# Nanobody design against a Streptomyces Amphi-Trp domain-containing protein

The starting design is a nanobody that lays CDR3 along a strand of its target, a Streptomyces Amphi-Trp domain-containing protein, pairing backbone to backbone. Its hydrophobic side chains meet that strand and a nearby helix, while its arginines pair with the strand's acidic residues. All structures and binding outcomes here are computed, not measured.

Target sequence: MTQIEVRVTGGADSEEELRSLLRWLKADDDIGRGVHGVLASSEPARPDHLGVLLDLISLGVSGGLSAAQLSLAIDQWRAGRRGARRVTLRRDGWEIEVDGADARTVREIAELLREHTDEEQGDAGGPA

Starting design: EVQLLESGGGEVQPGGSLRLSCAASGFSISGYYMSWYRQAPGKQREWVSTIRLGNPTEYAESVKGRFTISRDNAKNTLYLQMSSLRAEDTAVYYCAARPVIRIGGVLVSRLGEDYWGQGTLVTVKP

Predicted complex (target, then binder):
Amino acid sequence: MTQIEVRVTGGADSEEELRSLLRWLKADDDIGRGVHGVLASSEPARPDHLGVLLDLISLGVSGGLSAAQLSLAIDQWRAGRRGARRVTLRRDGWEIEVDGADARTVREIAELLREHTDEEQGDAGGPA
Amino acid sequence: EVQLLESGGGEVQPGGSLRLSCAASGFSISGYYMSWYRQAPGKQREWVSTIRLGNPTEYAESVKGRFTISRDNAKNTLYLQMSSLRAEDTAVYYCAARPVIRIGGVLVSRLGEDYWGQGTLVTVKP
Repeated sequence: MTQIEVRVTGGADSEEELRSLLRWLKADDDIGRGVHGVLASSEPARPDHLGVLLDLISLGVSGGLSAAQLSLAIDQWRAGRRGARRVTLRRDGWEIEVDGADARTVREIAELLREHTDEEQGDAGGPA
Repeated sequence: EVQLLESGGGEVQPGGSLRLSCAASGFSISGYYMSWYRQAPGKQREWVSTIRLGNPTEYAESVKGRFTISRDNAKNTLYLQMSSLRAEDTAVYYCAARPVIRIGGVLVSRLGEDYWGQGTLVTVKP
């Protein structure tokens, strides 16, 4: 199972946005059976606060589901939201920011990610 | 040839303000994710802030509310406005650029900055 980090910016309540997105992905007829996700924090819990920094989905993906297929489903979720949302997917040193995907774009992204993941494993910048 | 040149560093009292600039040449910053990093003596370089295409901004928790990243594409210059400075903000500040490819409705990039500036020193006196 491949792990993908999913983040959302642009909403007023990051945790609520992440929960909404995770429910959407799990309900999708084409990808829902192949995903399992939990909300997580990029930082450790503070001693005087518990669970306050849930800022990403750690998404497990099975069955060859690609980041490009996820991008299309995410864009459909974005289209139903009021206001702009930016969603990012990170895996294996690559980042995709979803800004309005369609089926042709999804295929082109999948090809680019395959071309750039063989033997190219620089991890100098890291996520925030 | 690509160059990033930081300026505006200096000494400042706690609670003070500075504005850093990063002049880019050899490429247009409008097609890049632009970032600030800092490195205090004896510590690892840490991410401070990023401005993405279309100007969404992101900040490390330690600087949120005190620092503001911005850019002027016409001057090809990235800025960092720093306010309410503290002793722990003392560091060499670097600007960095990461290229981005737009494919329809998505932006694709490899994590890791391709270009780095030489840095500008900010010292906040105790």

Numbering is sequential along each chain, without an antibody scheme.

1. This mutant changes Y to F at position 33 (CDR1) and P to N at position 56 (CDR2). Y33 hydrogen-bonds to target E97, and P56 rests against target R86. Predicted binding is essentially unchanged, so the starting design remains the working design. Both new residues only graze the target, suggesting that the weakened contacts matter little at this stage.

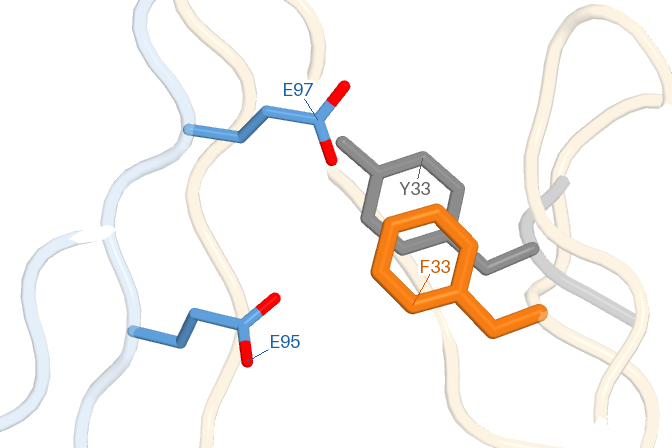
Y to F at position 33 near target E95 and E97, with the old side chain gray, the new one orange and target residues blue. Only one of the repeated predictions is pictured each time, with dashes for its possible hydrogen bonds; the text follows the consensus of the predictions, so the two can differ.

2. In CDR3, the changes are V to A at position 108 and L to P at position 111. V108 contacts target W94; L111 contacts target R90, G93 and E95 and bonds to the G93 backbone. Predicted affinity falls sharply. No reliable pose emerges, possibly because proline lacks the backbone NH used in strand pairing.

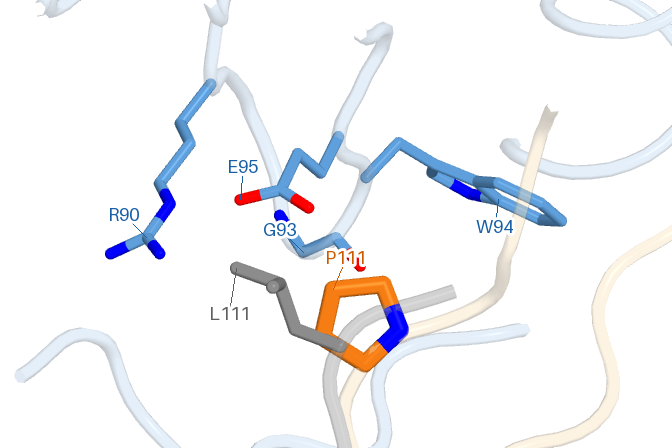
L to P at position 111, overlaid on the earlier pose near target R90 and G93.

3. V to R at position 106 accompanies L to Y at position 111. V106 lies against target I96 and I109, and L111 against target R90, G93 and E95. The mutant is a far poorer predicted binder. Its placement is uncertain; a charge in a hydrophobic patch or extra bulk at 111 could be responsible.

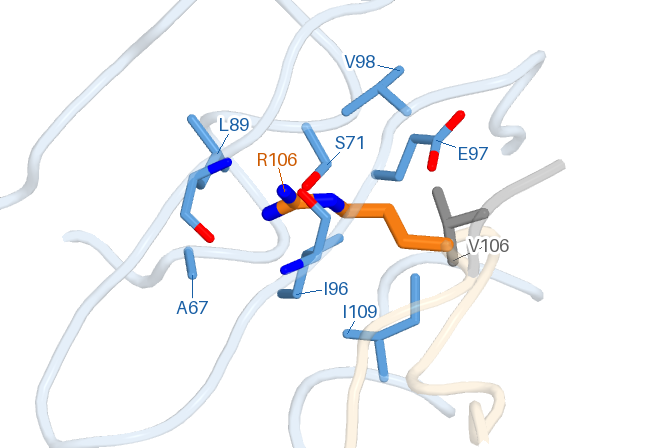
V to R at position 106, overlaid on the earlier pose near target I96 and I109.

4. P to N at position 56, beside target R86, is paired with L to D at position 111, beside target R90, G93 and E95. Predicted binding is reduced. N56 keeps the R86 contact. D111 forms a salt bridge with R90 but also approaches E95, where repulsion may outweigh that gain.

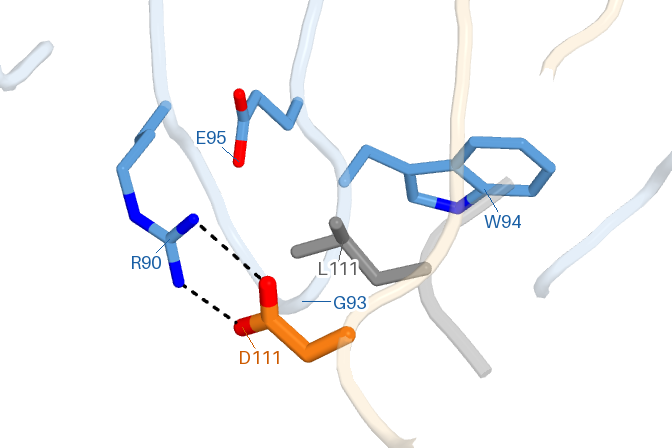
L to D at position 111 near target R90 and E95.

5. The changes are I to H at position 103 and E to T at position 113, both in CDR3. I103 contacts target T105, E108, I109 and L112; E113 has no lasting contact. Predicted binding is improved, and this becomes the working design. The pose shifts: H103 hydrogen-bonds to E108 on the target helix, which binder V106 and V108 now also touch. A polar partner may suit E108, though removing negative charge at 113 could also help against this acidic surface.

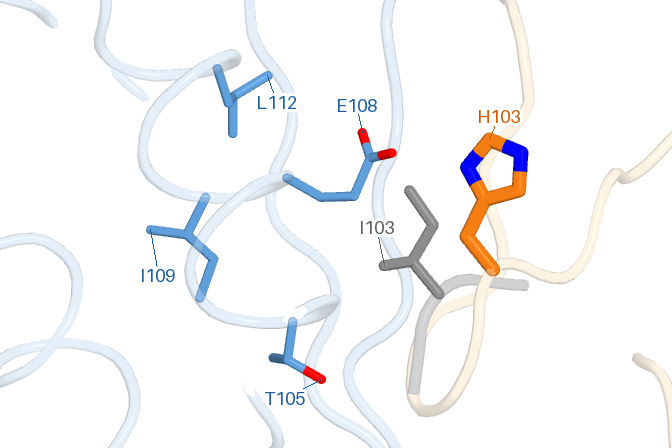
I to H at position 103 near target T105, E108, I109 and L112.

6. Next come S to K at position 109 and R to K at position 110. S109 pairs with the backbone of target E95, and R110 leans on target W94. Predicted binding is much weaker. There is no dependable pose, though disturbed strand pairing is a plausible cause.

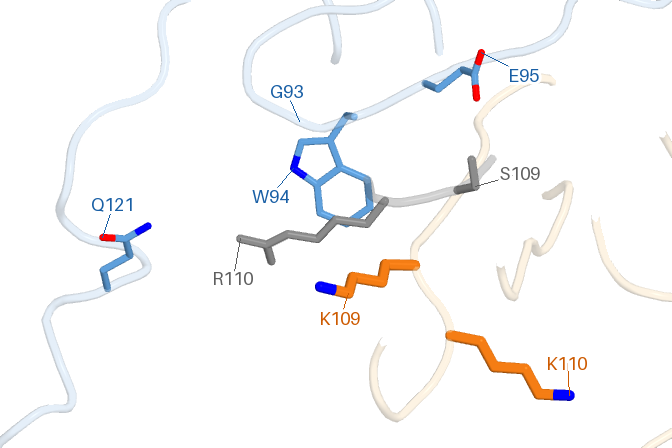
S to K at position 109 and R to K at position 110, overlaid on the earlier pose near target W94 and E95.

7. Y to F at position 33 is combined with L to F at position 111. Y33 bonds to target E97; L111 touches target R90 and G93. Predicted affinity falls steeply. F111 keeps the leucine's contacts, while F33 loses the hydrogen bond. That loss is tolerated in mutant 1, so the contacts do not fully explain the drop.

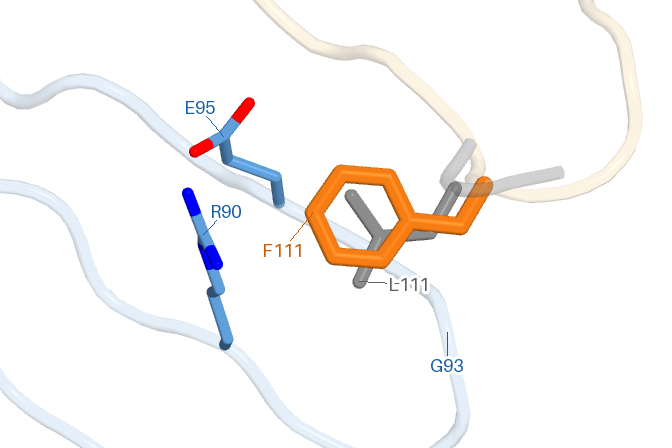
L to F at position 111 near target R90, G93 and E95.

8. The single change is R to E at position 52, in CDR2. R52 forms salt bridges with target E95 and E97, close to target R90. This is predicted to weaken binding greatly. The complex cannot be modelled reliably, probably because the new acid repels both glutamates.

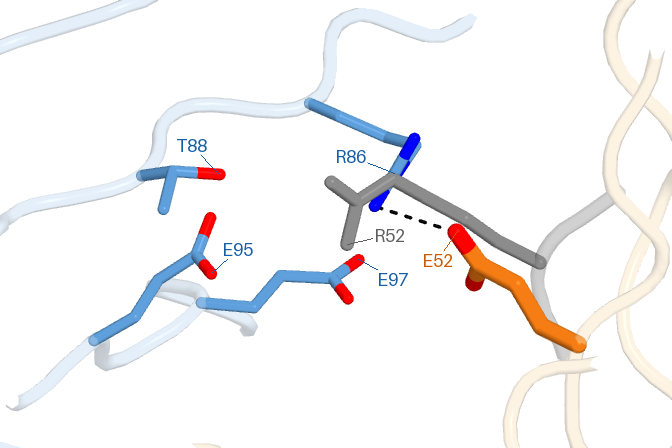
R to E at position 52 near target E95 and E97.

9. This mutant carries R to N at position 102 and L to V at position 111. R102, initially paired with target D99, now has no stable partner; L111 meets target R90 and G93. Predicted binding is greatly reduced, and the pose is unresolved. Valine may be too short, or the lost positive charge may matter.

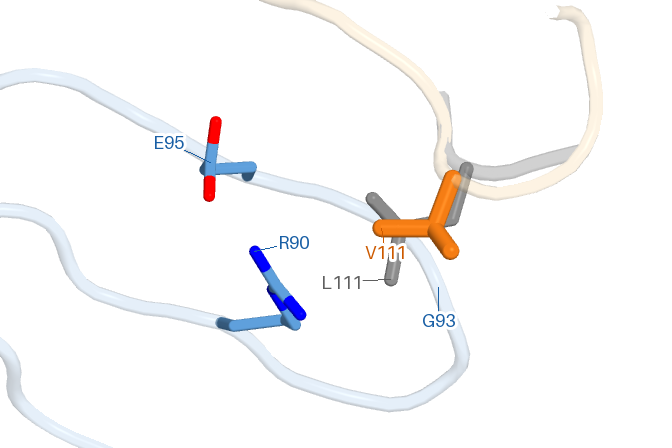
L to V at position 111 near target R90 and G93.

10. H to I at position 103 comes with T to Y at position 113. H103 bonds to target E108, while T113 makes no persistent contact. The result is a poorer predicted binder. The pose shifts, with binder I103 and V106 on target I109 and the E108 contacts lost. Y113 also lacks a partner, which points to histidine's role without isolating it.

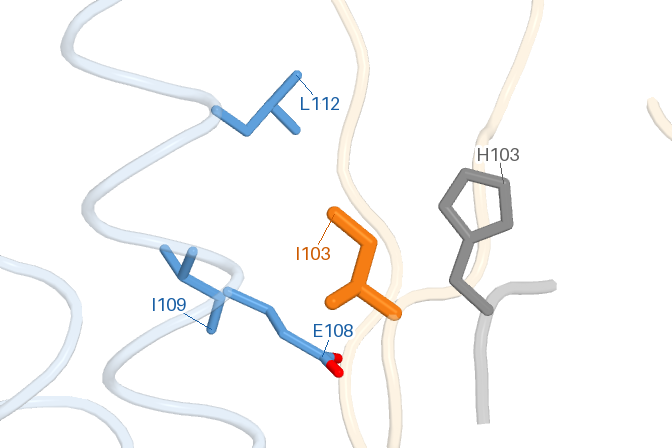
H to I at position 103 near target E108 and I109.

11. P to L at position 56 alone replaces the proline against target R86. Predicted affinity rises, and the change joins the working design. L56 touches both T9 and R86 of the target, and binder E58 gains a hydrogen bond to T9. Leucine's longer reach probably lets it span these two strand residues.

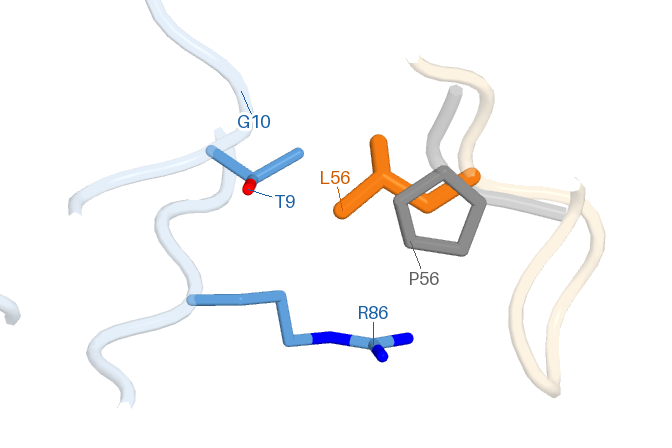
P to L at position 56 near target T9 and R86.

12. Here G to N at position 105 joins L to H at position 111. The G105 backbone bonds to target D99, G100 and D102; L111 sits against target R90 and G93. Predicted binding is far weaker, with no trustworthy pose. Asparagine may crowd the target loop, or histidine may fit poorly beside R90.

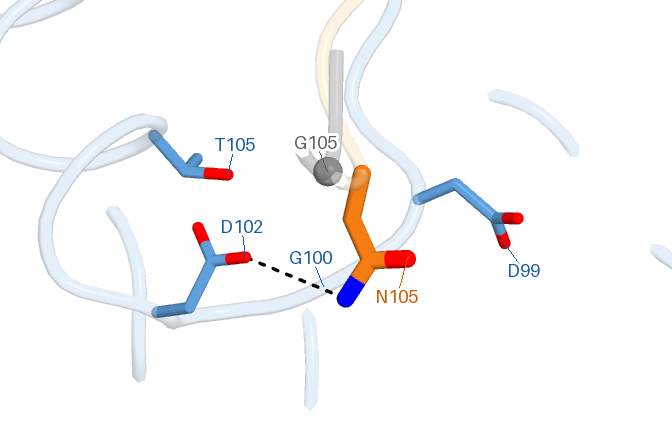
G to N at position 105 near target D99, G100 and D102.

13. Y to K at position 33 replaces a hydrogen-bond partner of target E97. This gives a much poorer predicted binder. K33 forms a salt bridge with target E95, but the pose shifts, and binder L56, H103 and G105 lose contacts with target T9, E108 and D102, respectively. The new pairing appears to cost more elsewhere than it gains.

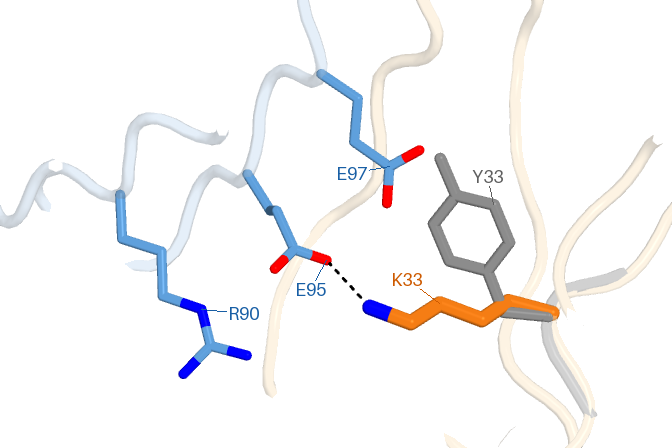
Y to K at position 33 near target E95 and E97, with the old binder overlaid on the new pose.

14. The changes are G to S at position 105 and L to Y at position 107. G105 bonds to target D99, G100 and D102; L107 lies against target E97 and pairs with its backbone. Predicted binding is stronger, and both enter the working design. S105 adds hydrogen bonds to target D102 and T105, Y107 keeps the E97 contacts, and binder H103 moves from target E108 to R104. Serine's small hydroxyl group plausibly suits this polar loop, but either change could supply the gain.

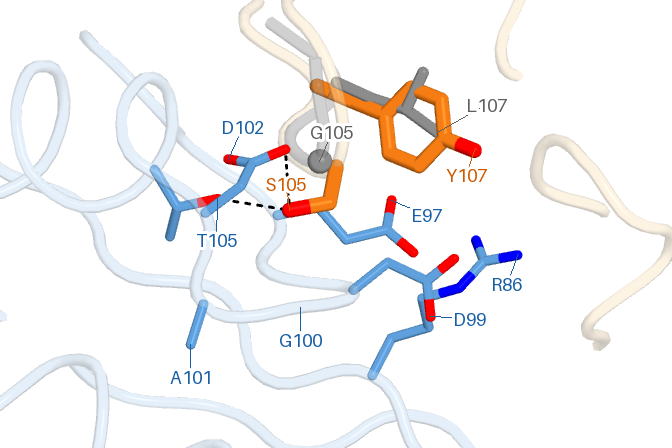
G to S at position 105 and L to Y at position 107 near target E97, D102 and T105.

15. L to F at position 56 is tried with R to Y at position 98, in CDR3. L56 spans target T9 and R86; R98 forms a salt bridge with target E95. Predicted affinity falls a long way. No convincing pose remains, perhaps because the salt bridge is gone, though phenylalanine may contribute.

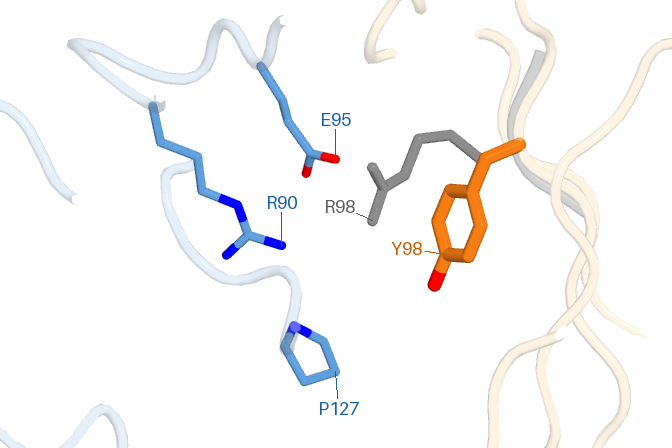
R to Y at position 98, overlaid on the earlier pose near target R90 and E95.

16. L to F at position 56, against target T9 and R86, now accompanies S to G at position 109, which pairs with target E95. Predicted binding is sharply reduced. F56 adds contacts with target G10, A84 and R85, and G109 keeps its backbone bond, but binder R52 loses its salt bridge to target E97. The ring may displace CDR2, or glycine may loosen the paired strand.

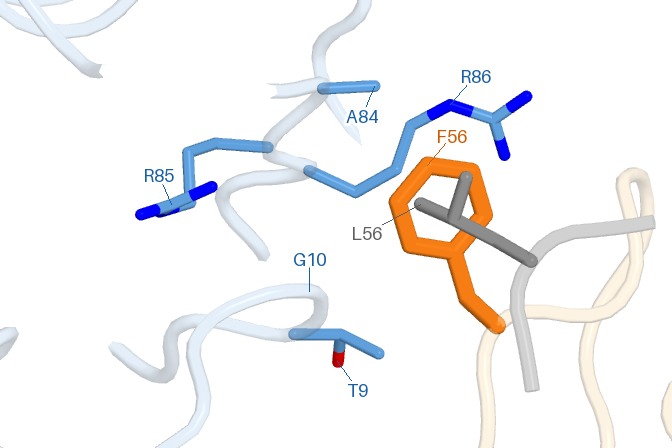
L to F at position 56 near target T9, A84, R85 and R86.

17. R to N at position 52 is paired with V to A at position 106. R52 engages target T9, E95 and E97; V106 touches target T105 and E108. Predicted binding is about the same, and the working design stays. N52 hydrogen-bonds to E97 and touches target R86, while A106 keeps the helix contacts and adds a backbone bond to T105. These may offset the lost salt bridges.

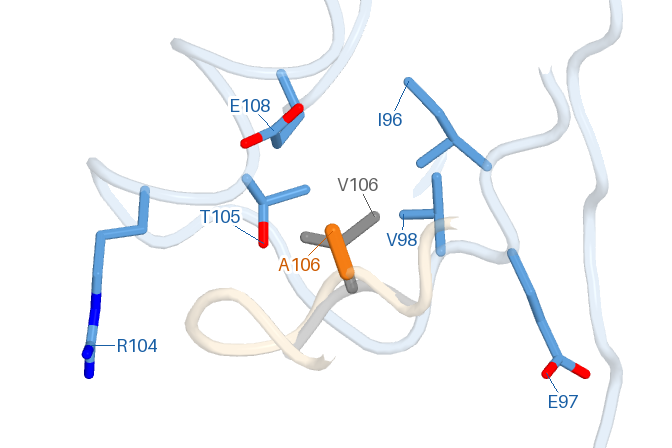
V to A at position 106 near target T105 and E108.

The best design is mutant 14, a far better predicted binder than the start. It carries P to L at position 56, I to H at 103, G to S at 105, L to Y at 107 and E to T at 113.

Final design: EVQLLESGGGEVQPGGSLRLSCAASGFSISGYYMSWYRQAPGKQREWVSTIRLGNLTEYAESVKGRFTISRDNAKNTLYLQMSSLRAEDTAVYYCAARPVIRHGSVYVSRLGTDYWGQGTLVTVKP

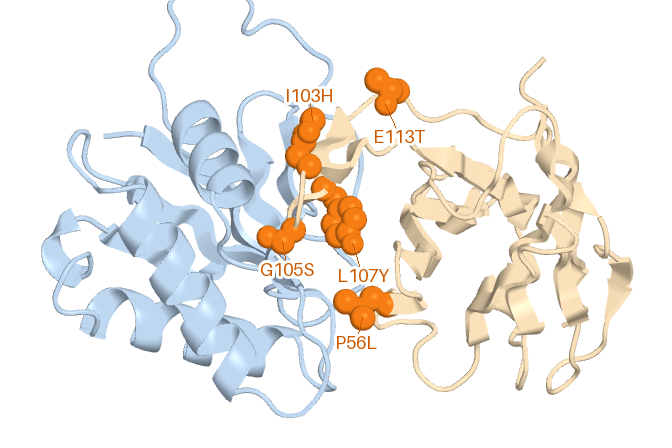
The final complex, with the target pale blue, the binder pale orange and changed side chains as orange spheres.

The predictions favor a CDR3 whose positions 105, 107, 109 and 111 pair with the backbone of target D99, E97, E95 and G93, with binder V108 and R110 against target W94. They favor a small polar residue at 105, tyrosine at 107 and histidine at 103 beside the helix, although none is tested alone. Leucine at 56, spanning target T9 and R86, is the one isolated gain. Facing target E95 and E97, they favor positive or hydrogen-bonding side chains that preserve the pose: binder Y33, R52 and R98, with N52 tolerated alongside A106.

The clearest things to avoid are an acid at 52 and lysine at 33. Leucine is the safest choice at 111, since every mutant replacing it is a poorer predicted binder, though each carries a second change. With the same caveat, the predictions disfavor phenylalanine at 56, arginine at 106 and replacing serine at 109.